# Nanobody mutations against a Variovorax ferredoxin domain

A surface rich in alanine offers a binder few side chains to pair with, so shape matters alongside charge. That is the problem at this site on a (2Fe-2S) ferredoxin domain-containing protein from an unclassified Variovorax: a largely nonpolar helix, bordered by proline-containing loops and a few charged residues. All structures and binding effects here come from calculation, not experiment.

Target sequence: MPASSPNPRIPNADALQTFKPRFAGLVAVCGDCQKRSSGPSKLKARDVQKELKRGLVRAPIRVRTVRCGCLGLCPKKAIAVGISAAGQPMLCAEVHNADEAAALPATVVAAWQP

Starting nanobody: QVQLQESGGGLVQAGGSLRLSCAASGRTSSINVVGWFRQAPGKEREFVAAVFWRSGSSYNADSVKGRFTISRDNAKNTVSLQMNSLKPEDTAVYYCAAITVNYAERSINLYWGQGTQVTVSS

Computed backbone of the complex, before any changes:
Amino acid sequence: MPASSPNPRIPNADALQTFKPRFAGLVAVCGDCQKRSSGPSKLKARDVQKELKRGLVRAPIRVRTVRCGCLGLCPKKAIAVGISAAGQPMLCAEVHNADEAAALPATVVAAWQP
Amino acid sequence: QVQLQESGGGLVQAGGSLRLSCAASGRTSSINVVGWFRQAPGKEREFVAAVFWRSGSSYNADSVKGRFTISRDNAKNTVSLQMNSLKPEDTAVYYCAAITVNYAERSINLYWGQGTQVTVSS
Repeated sequence: MPASSPNPRIPNADALQTFKPRFAGLVAVCGDCQKRSSGPSKLKARDVQKELKRGLVRAPIRVRTVRCGCLGLCPKKAIAVGISAAGQPMLCAEVHNADEAAALPATVVAAWQP
Repeated sequence: QVQLQESGGGLVQAGGSLRLSCAASGRTSSINVVGWFRQAPGKEREFVAAVFWRSGSSYNADSVKGRFTISRDNAKNTVSLQMNSLKPEDTAVYYCAAITVNYAERSINLYWGQGTQVTVSS
């Protein structure tokens, strides 16, 4: 009789494995926008990251914030931010000033509200 | 196109309480999050609290933890901020903000109210 319970194949030990991270979102803040002549004169990527840290510390979702290189958006007088929320489409933001930076954590949180 | 109007600001003694209200009108069905922010003289605007419109879950900044409570009444399109144990450091203009998300259009929009003054005297 043919085997009724086939042996599972041993996975390839060299194969790249993936796993589910503990964070539900990833926010990438462009560090190159502030270096461009058309970029913001006052707002810096570190200011945006500071606001994200402050505004997300007690948010009900886990978000990892990172500094990144150019995102290919090249916004005028703004810092580009990529927002990846698990299960949702990718979104980008262009942060022009301190008030928008202060609102960015809430904008990130809103991206997780299906 | 969401319009926001804050109310409930005023002068209060340290240790006192105030309740701010934010009324939303226009295309309110697309609201995902409503938050409160504040700006003291000479300082940048800072986050205070936010509430998820659909679930009612909320969170606060560390500086107001245990003292401020944000809540929503979706039937009346209003969000409230109950502010207890007020300190002179809480003196600021308080702004309501609404954030809408349209996944089909891949757009997020931020709407600000005009602000309401809160002054806490020592």

Numbering is sequential along each chain, without an antibody scheme. Each trial mutates the binder and is compared with the working design, the best one so far, which begins as the starting nanobody.

## Trial 1: Y59D

The predicted effect is strongly negative. Binder Y59, in CDR2, lies against target R58, A59, P60 and V109, whereas the aspartate variant has no reliable pose. Although the target arginine is nearby, a short, charged side chain probably cannot cover this mostly nonpolar patch.

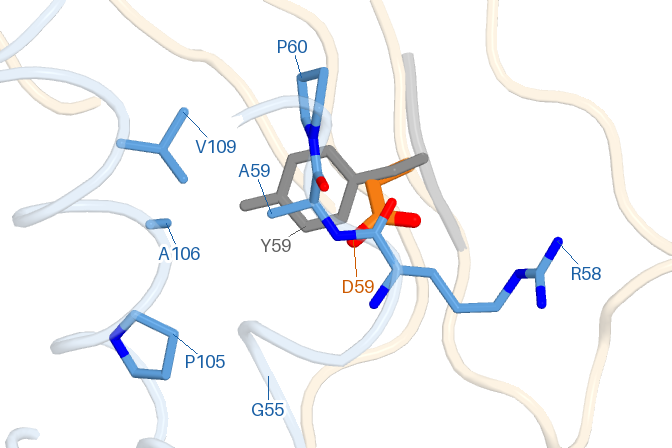
Y59D laid onto the earlier design's pose near target R58, A59, P60 and V109, with the old side chain gray, the new one orange and the target blue. Only one of the repeated predictions is pictured each time, with dashes for its possible hydrogen bonds; only those that persist from model to model count as bonds in the text.

## Trial 2: V33Y

This variant is far inferior by the score. Binder V33, in CDR1, rests on the target helix at V109 and A110. With tyrosine the complex cannot be placed with confidence, perhaps because the ring is too large for a spot so close to the helix.

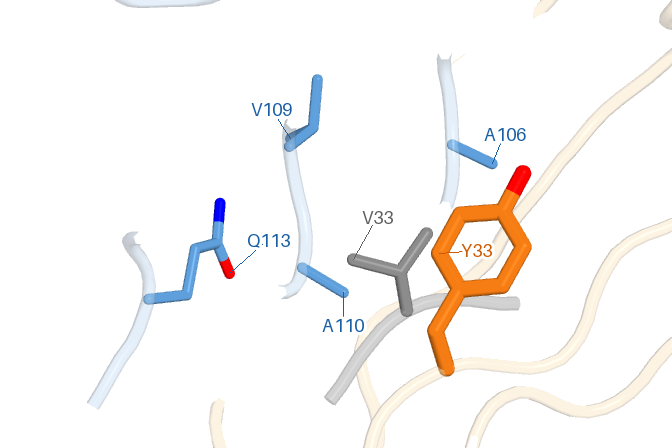
V33Y beside target A106, V109, A110 and Q113.

## Trial 3: Y59F

Phenylalanine gives a better predicted binder, and Y59F enters the working design. The ring keeps the same contacts with target R58, A59, P60 and V109, while binder framework residue W112 gains one with target D99. The tyrosine hydroxyl had no evident hydrogen-bond partner, so removing it may spare the cost of stripping water from a polar group.

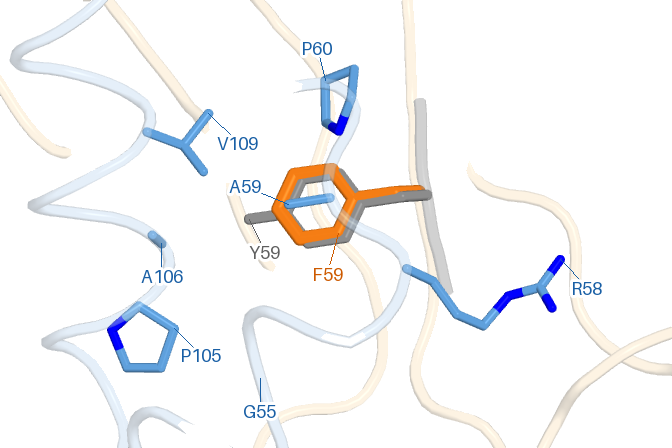
Y59F with target R58, A59, P60 and V109.

## Trial 4: Y103L

The result is a much poorer predicted binder. Binder Y103, in CDR3, touches target Q88, P89, L91 and A111 and hydrogen-bonds to the A111 backbone. Leucine has neither the ring nor the hydroxyl, and either loss might explain why no dependable pose emerges.

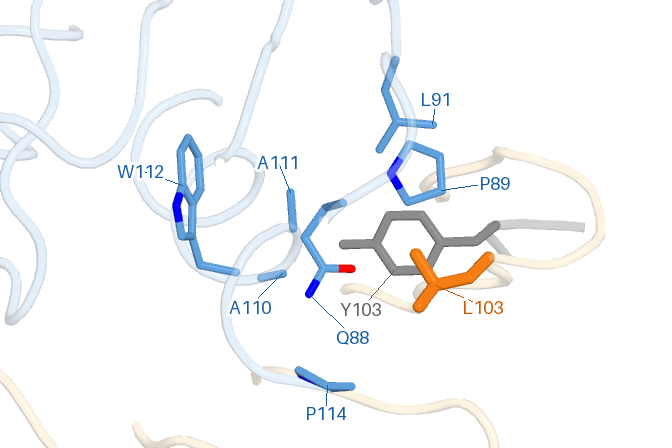
Y103L near target Q88, P89, L91 and A111.

## Trial 5: F59H

By the score, histidine is greatly inferior. The variant has no trustworthy placement, so its contacts cannot be compared with those of binder F59 on target R58, A59, P60 and V109. Histidine is aromatic, but its smaller, more polar ring probably suits this patch poorly.

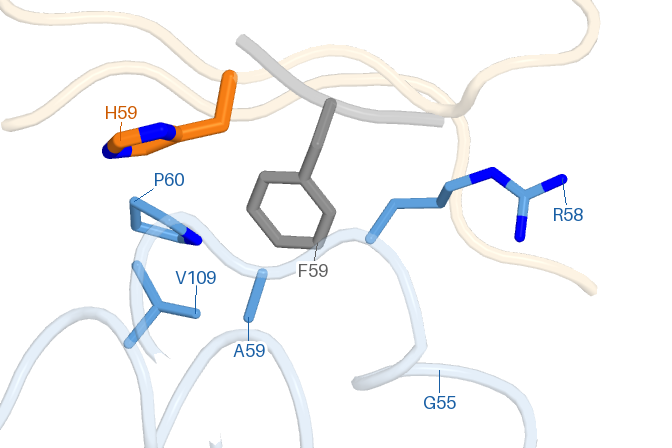
F59H beside target R58, A59, P60 and V109.

## Trial 6: Y103R

Arginine has a large negative predicted effect, and the binding pose becomes uncertain. It can donate hydrogen bonds, but its flexible, charged side chain is probably a poor substitute for binder Y103's ring against target P89, L91 and A111.

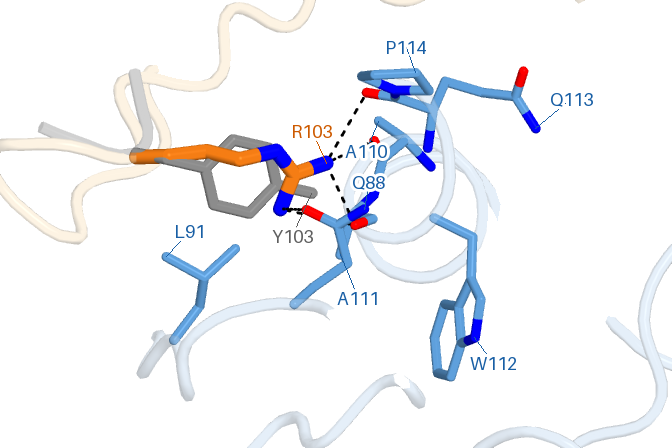
Y103R near target Q88, L91, A110 and A111.

## Trial 7: V101A

This small deletion of side-chain bulk makes a far poorer predicted binder. Binder V101, in CDR3, touches only target A110, yet the alanine variant yields no convincing complex. The two lost methyl groups may fill space over the helix or support the loop that carries binder Y103.

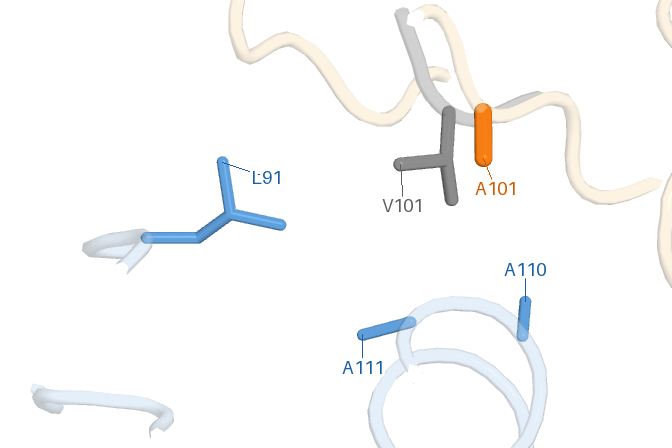
V101A with target L91, A110 and A111.

## Trial 8: F59L

Leucine is inferior by the score, by a wide margin, and leaves the pose unresolved. It is nonpolar like binder F59, so hydrophobicity alone seems insufficient. Spanning target R58, A59, P60 and V109 appears to take a broad, flat ring.

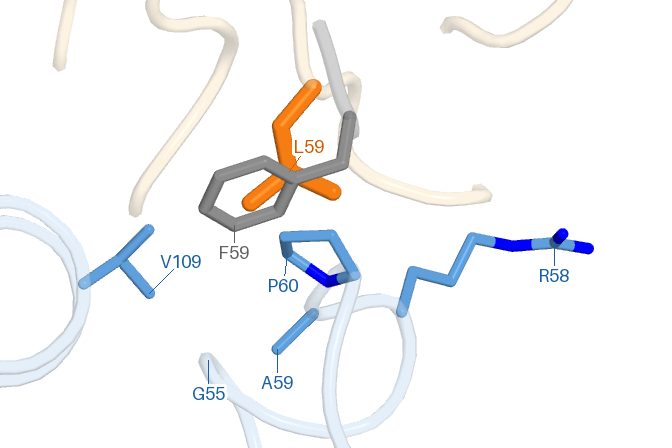
F59L against target R58, A59, P60 and V109.

## Trial 9: Y103F

The predicted effect is sharply negative, with no reliable pose. Only the hydroxyl of binder Y103 is removed, which suggests that it supplies the hydrogen bond to the target A111 backbone and that this bond matters. The same mutation helped at binder position 59, where the hydroxyl had no apparent partner.

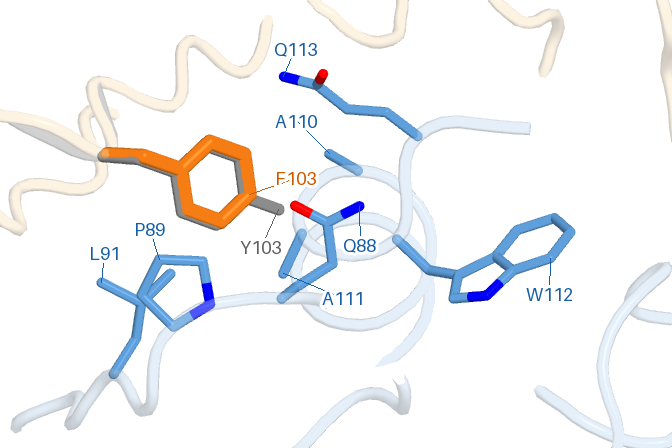
Y103F near target Q88, P89, L91 and A111.

## Trial 10: F52L

This variant is far superior by the score, so F52L joins Y59F in the working design. Binder F52, in CDR2, touches target P60 and V109; leucine keeps both and adds Q113. Binder Y103 also gains a hydrogen bond to target Q88. The smaller side chain may let the nanobody settle more closely, though these modest contact changes do not fully explain so large a gain.

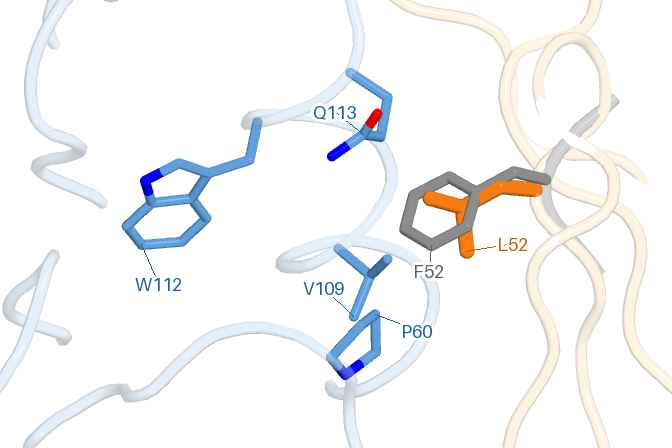
F52L with target P60, V109 and Q113.

## Trial 11: I99L/Y103R

Together these make a much poorer predicted binder, with no dependable pose. In the working design, binder I99 in CDR3 lies along target A106, T107 and A110, and binder Y103 hydrogen-bonds to target Q88 and the A111 backbone. Y103R was already damaging alone and could account for the result, so the effect of I99L is unknown.

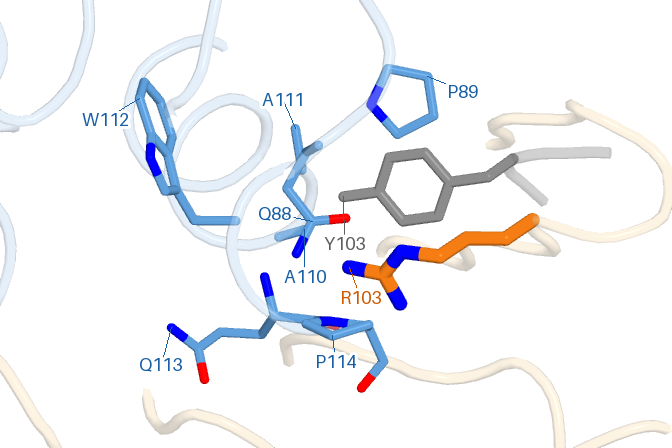
Y103R from I99L/Y103R, laid onto the earlier design's pose near target Q88, P89, A111 and P114.

## Trial 12: V33S

Serine has a strongly negative predicted effect. Where binder V33 sits against target V109 and A110, S33 only grazes A106 and A110. Binder L52 also loses target P60, and binder Y103 loses its hydrogen bond to target Q88. Taken with V33Y, this suggests a snug nonpolar space that serine underfills and tyrosine overfills.

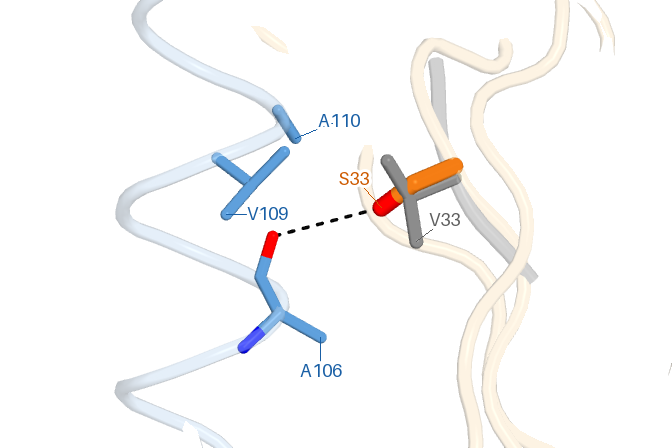
V33S beside target A106, V109 and A110.

## Trial 13: V33P/L110I

The pair is far inferior by the score and cannot be docked with confidence. Before the mutations, binder V33 meets target V109 and A110, and binder L110 in CDR3 meets target A103. Proline could distort the CDR1 backbone, but this trial does not separate the two effects.

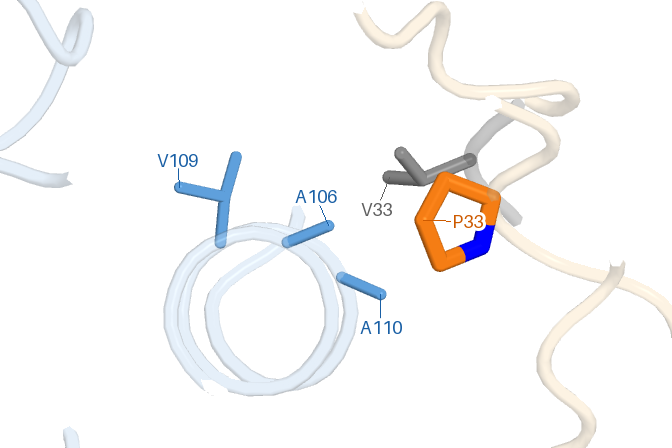
V33P from V33P/L110I, near target A106, V109 and A110.

## Trial 14: L110G

Glycine makes a far poorer predicted binder, whose placement is uncertain. It removes the side chain with which binder L110 covers target A103. The resulting gap, added flexibility in CDR3, or both may be responsible.

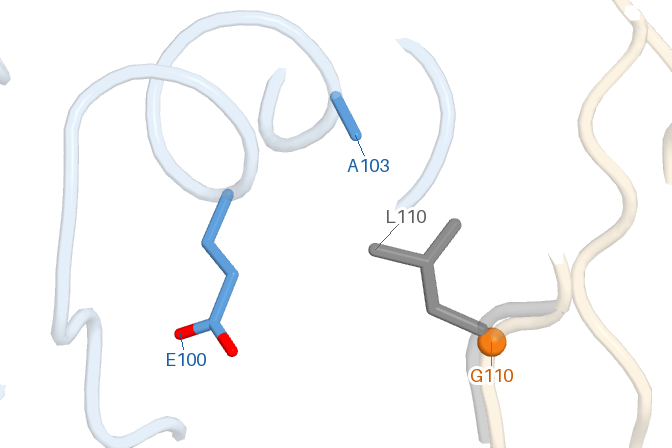
L110G laid onto the earlier design's pose near target E100 and A103.

## Trial 15: F59L

With L52 now in the binder, the predicted effect of this mutation is again heavily negative, and no credible pose appears. Changing binder position 52 does not seem to relieve the need for a ring over target R58, A59, P60 and V109.

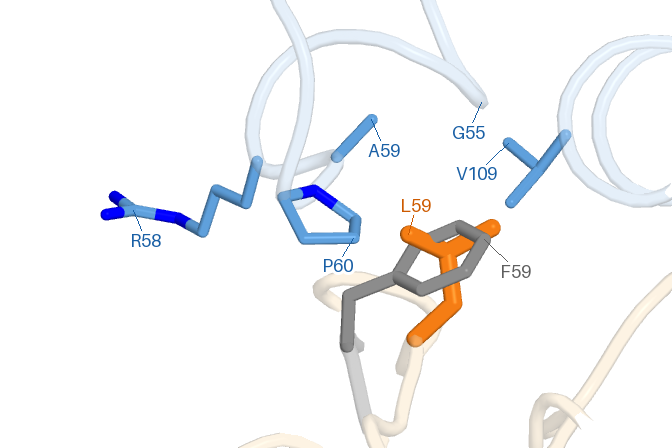
F59L with target R58, A59, P60 and V109.

## Trial 16: R106N/L110I

This pair is superior by the score, and both mutations enter the working design. In CDR3, binder R106 lay against target L91, which N106 scarcely reaches, while binder I110 keeps the contact with target A103. Binder N32 gains target P114 but loses a hydrogen bond to the target A110 backbone, and binder Y103 loses its bond to target Q88.

These contacts do not explain the gain, and neither mutation can be credited alone. Because L110I is tolerated here, proline becomes the likelier cause of the V33P/L110I result.

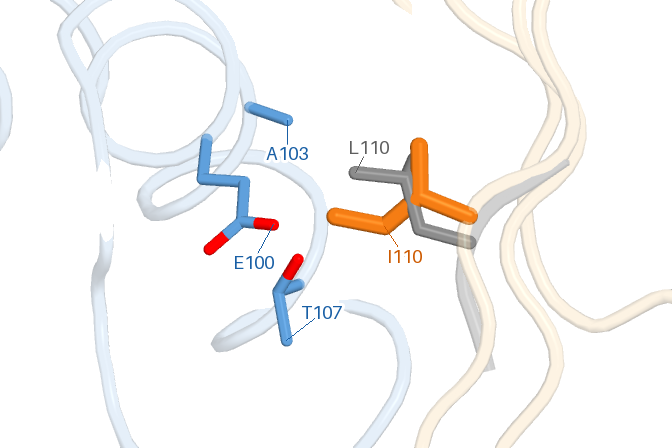
L110I from R106N/L110I, beside target E100, A103 and T107.

## The resulting design

The best design overall carries F52L/Y59F/R106N/L110I. It is a far better predicted binder than the starting nanobody, and its interface is modelled with confidence.

Final nanobody: QVQLQESGGGLVQAGGSLRLSCAASGRTSSINVVGWFRQAPGKEREFVAAVLWRSGSSFNADSVKGRFTISRDNAKNTVSLQMNSLKPEDTAVYYCAAITVNYAENSINIYWGQGTQVTVSS

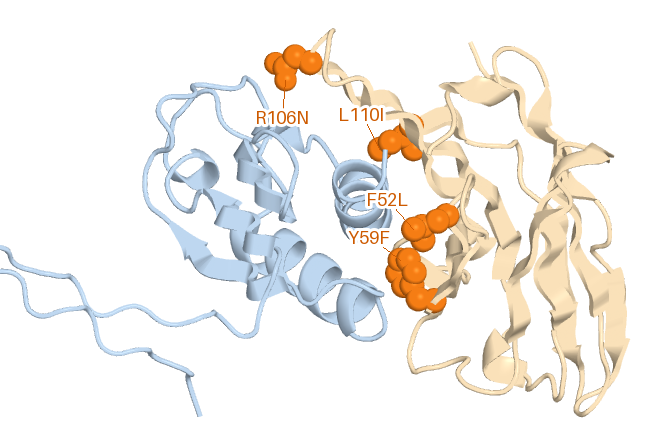
The whole final complex, with the target pale blue, the binder pale orange and the side chains that differ from the start as orange spheres.

## What the target wants from a binder

The predictions favor closely fitted nonpolar side chains along the target helix from A102 to A111. Binder V33 and V101 both meet target A110, and valine is preferred to every replacement tried at either position. Binder position 110, over target A103, accepts leucine or isoleucine. Binder F37, I99, I108 and W112 extend this contact surface, though none is tested alone.

Around target P60 and V109, the predictions favor phenylalanine at binder position 59 and leucine over phenylalanine at 52. Binder position 103 calls for tyrosine, apparently for its ring and its hydrogen bond to the target A111 backbone. Its bond to target Q88 seems dispensable, as does the contact of binder R106 with target L91. Modelled salt bridges join binder R45 to target D99 and binder D62 to target R58, but their contribution is untested.

The predictions argue against aspartate, histidine or leucine at binder position 59, and against leucine, arginine or phenylalanine at 103. They also disfavor shrinking binder positions 101 or 110, and placing a bulky ring, a small polar residue or probably proline at 33.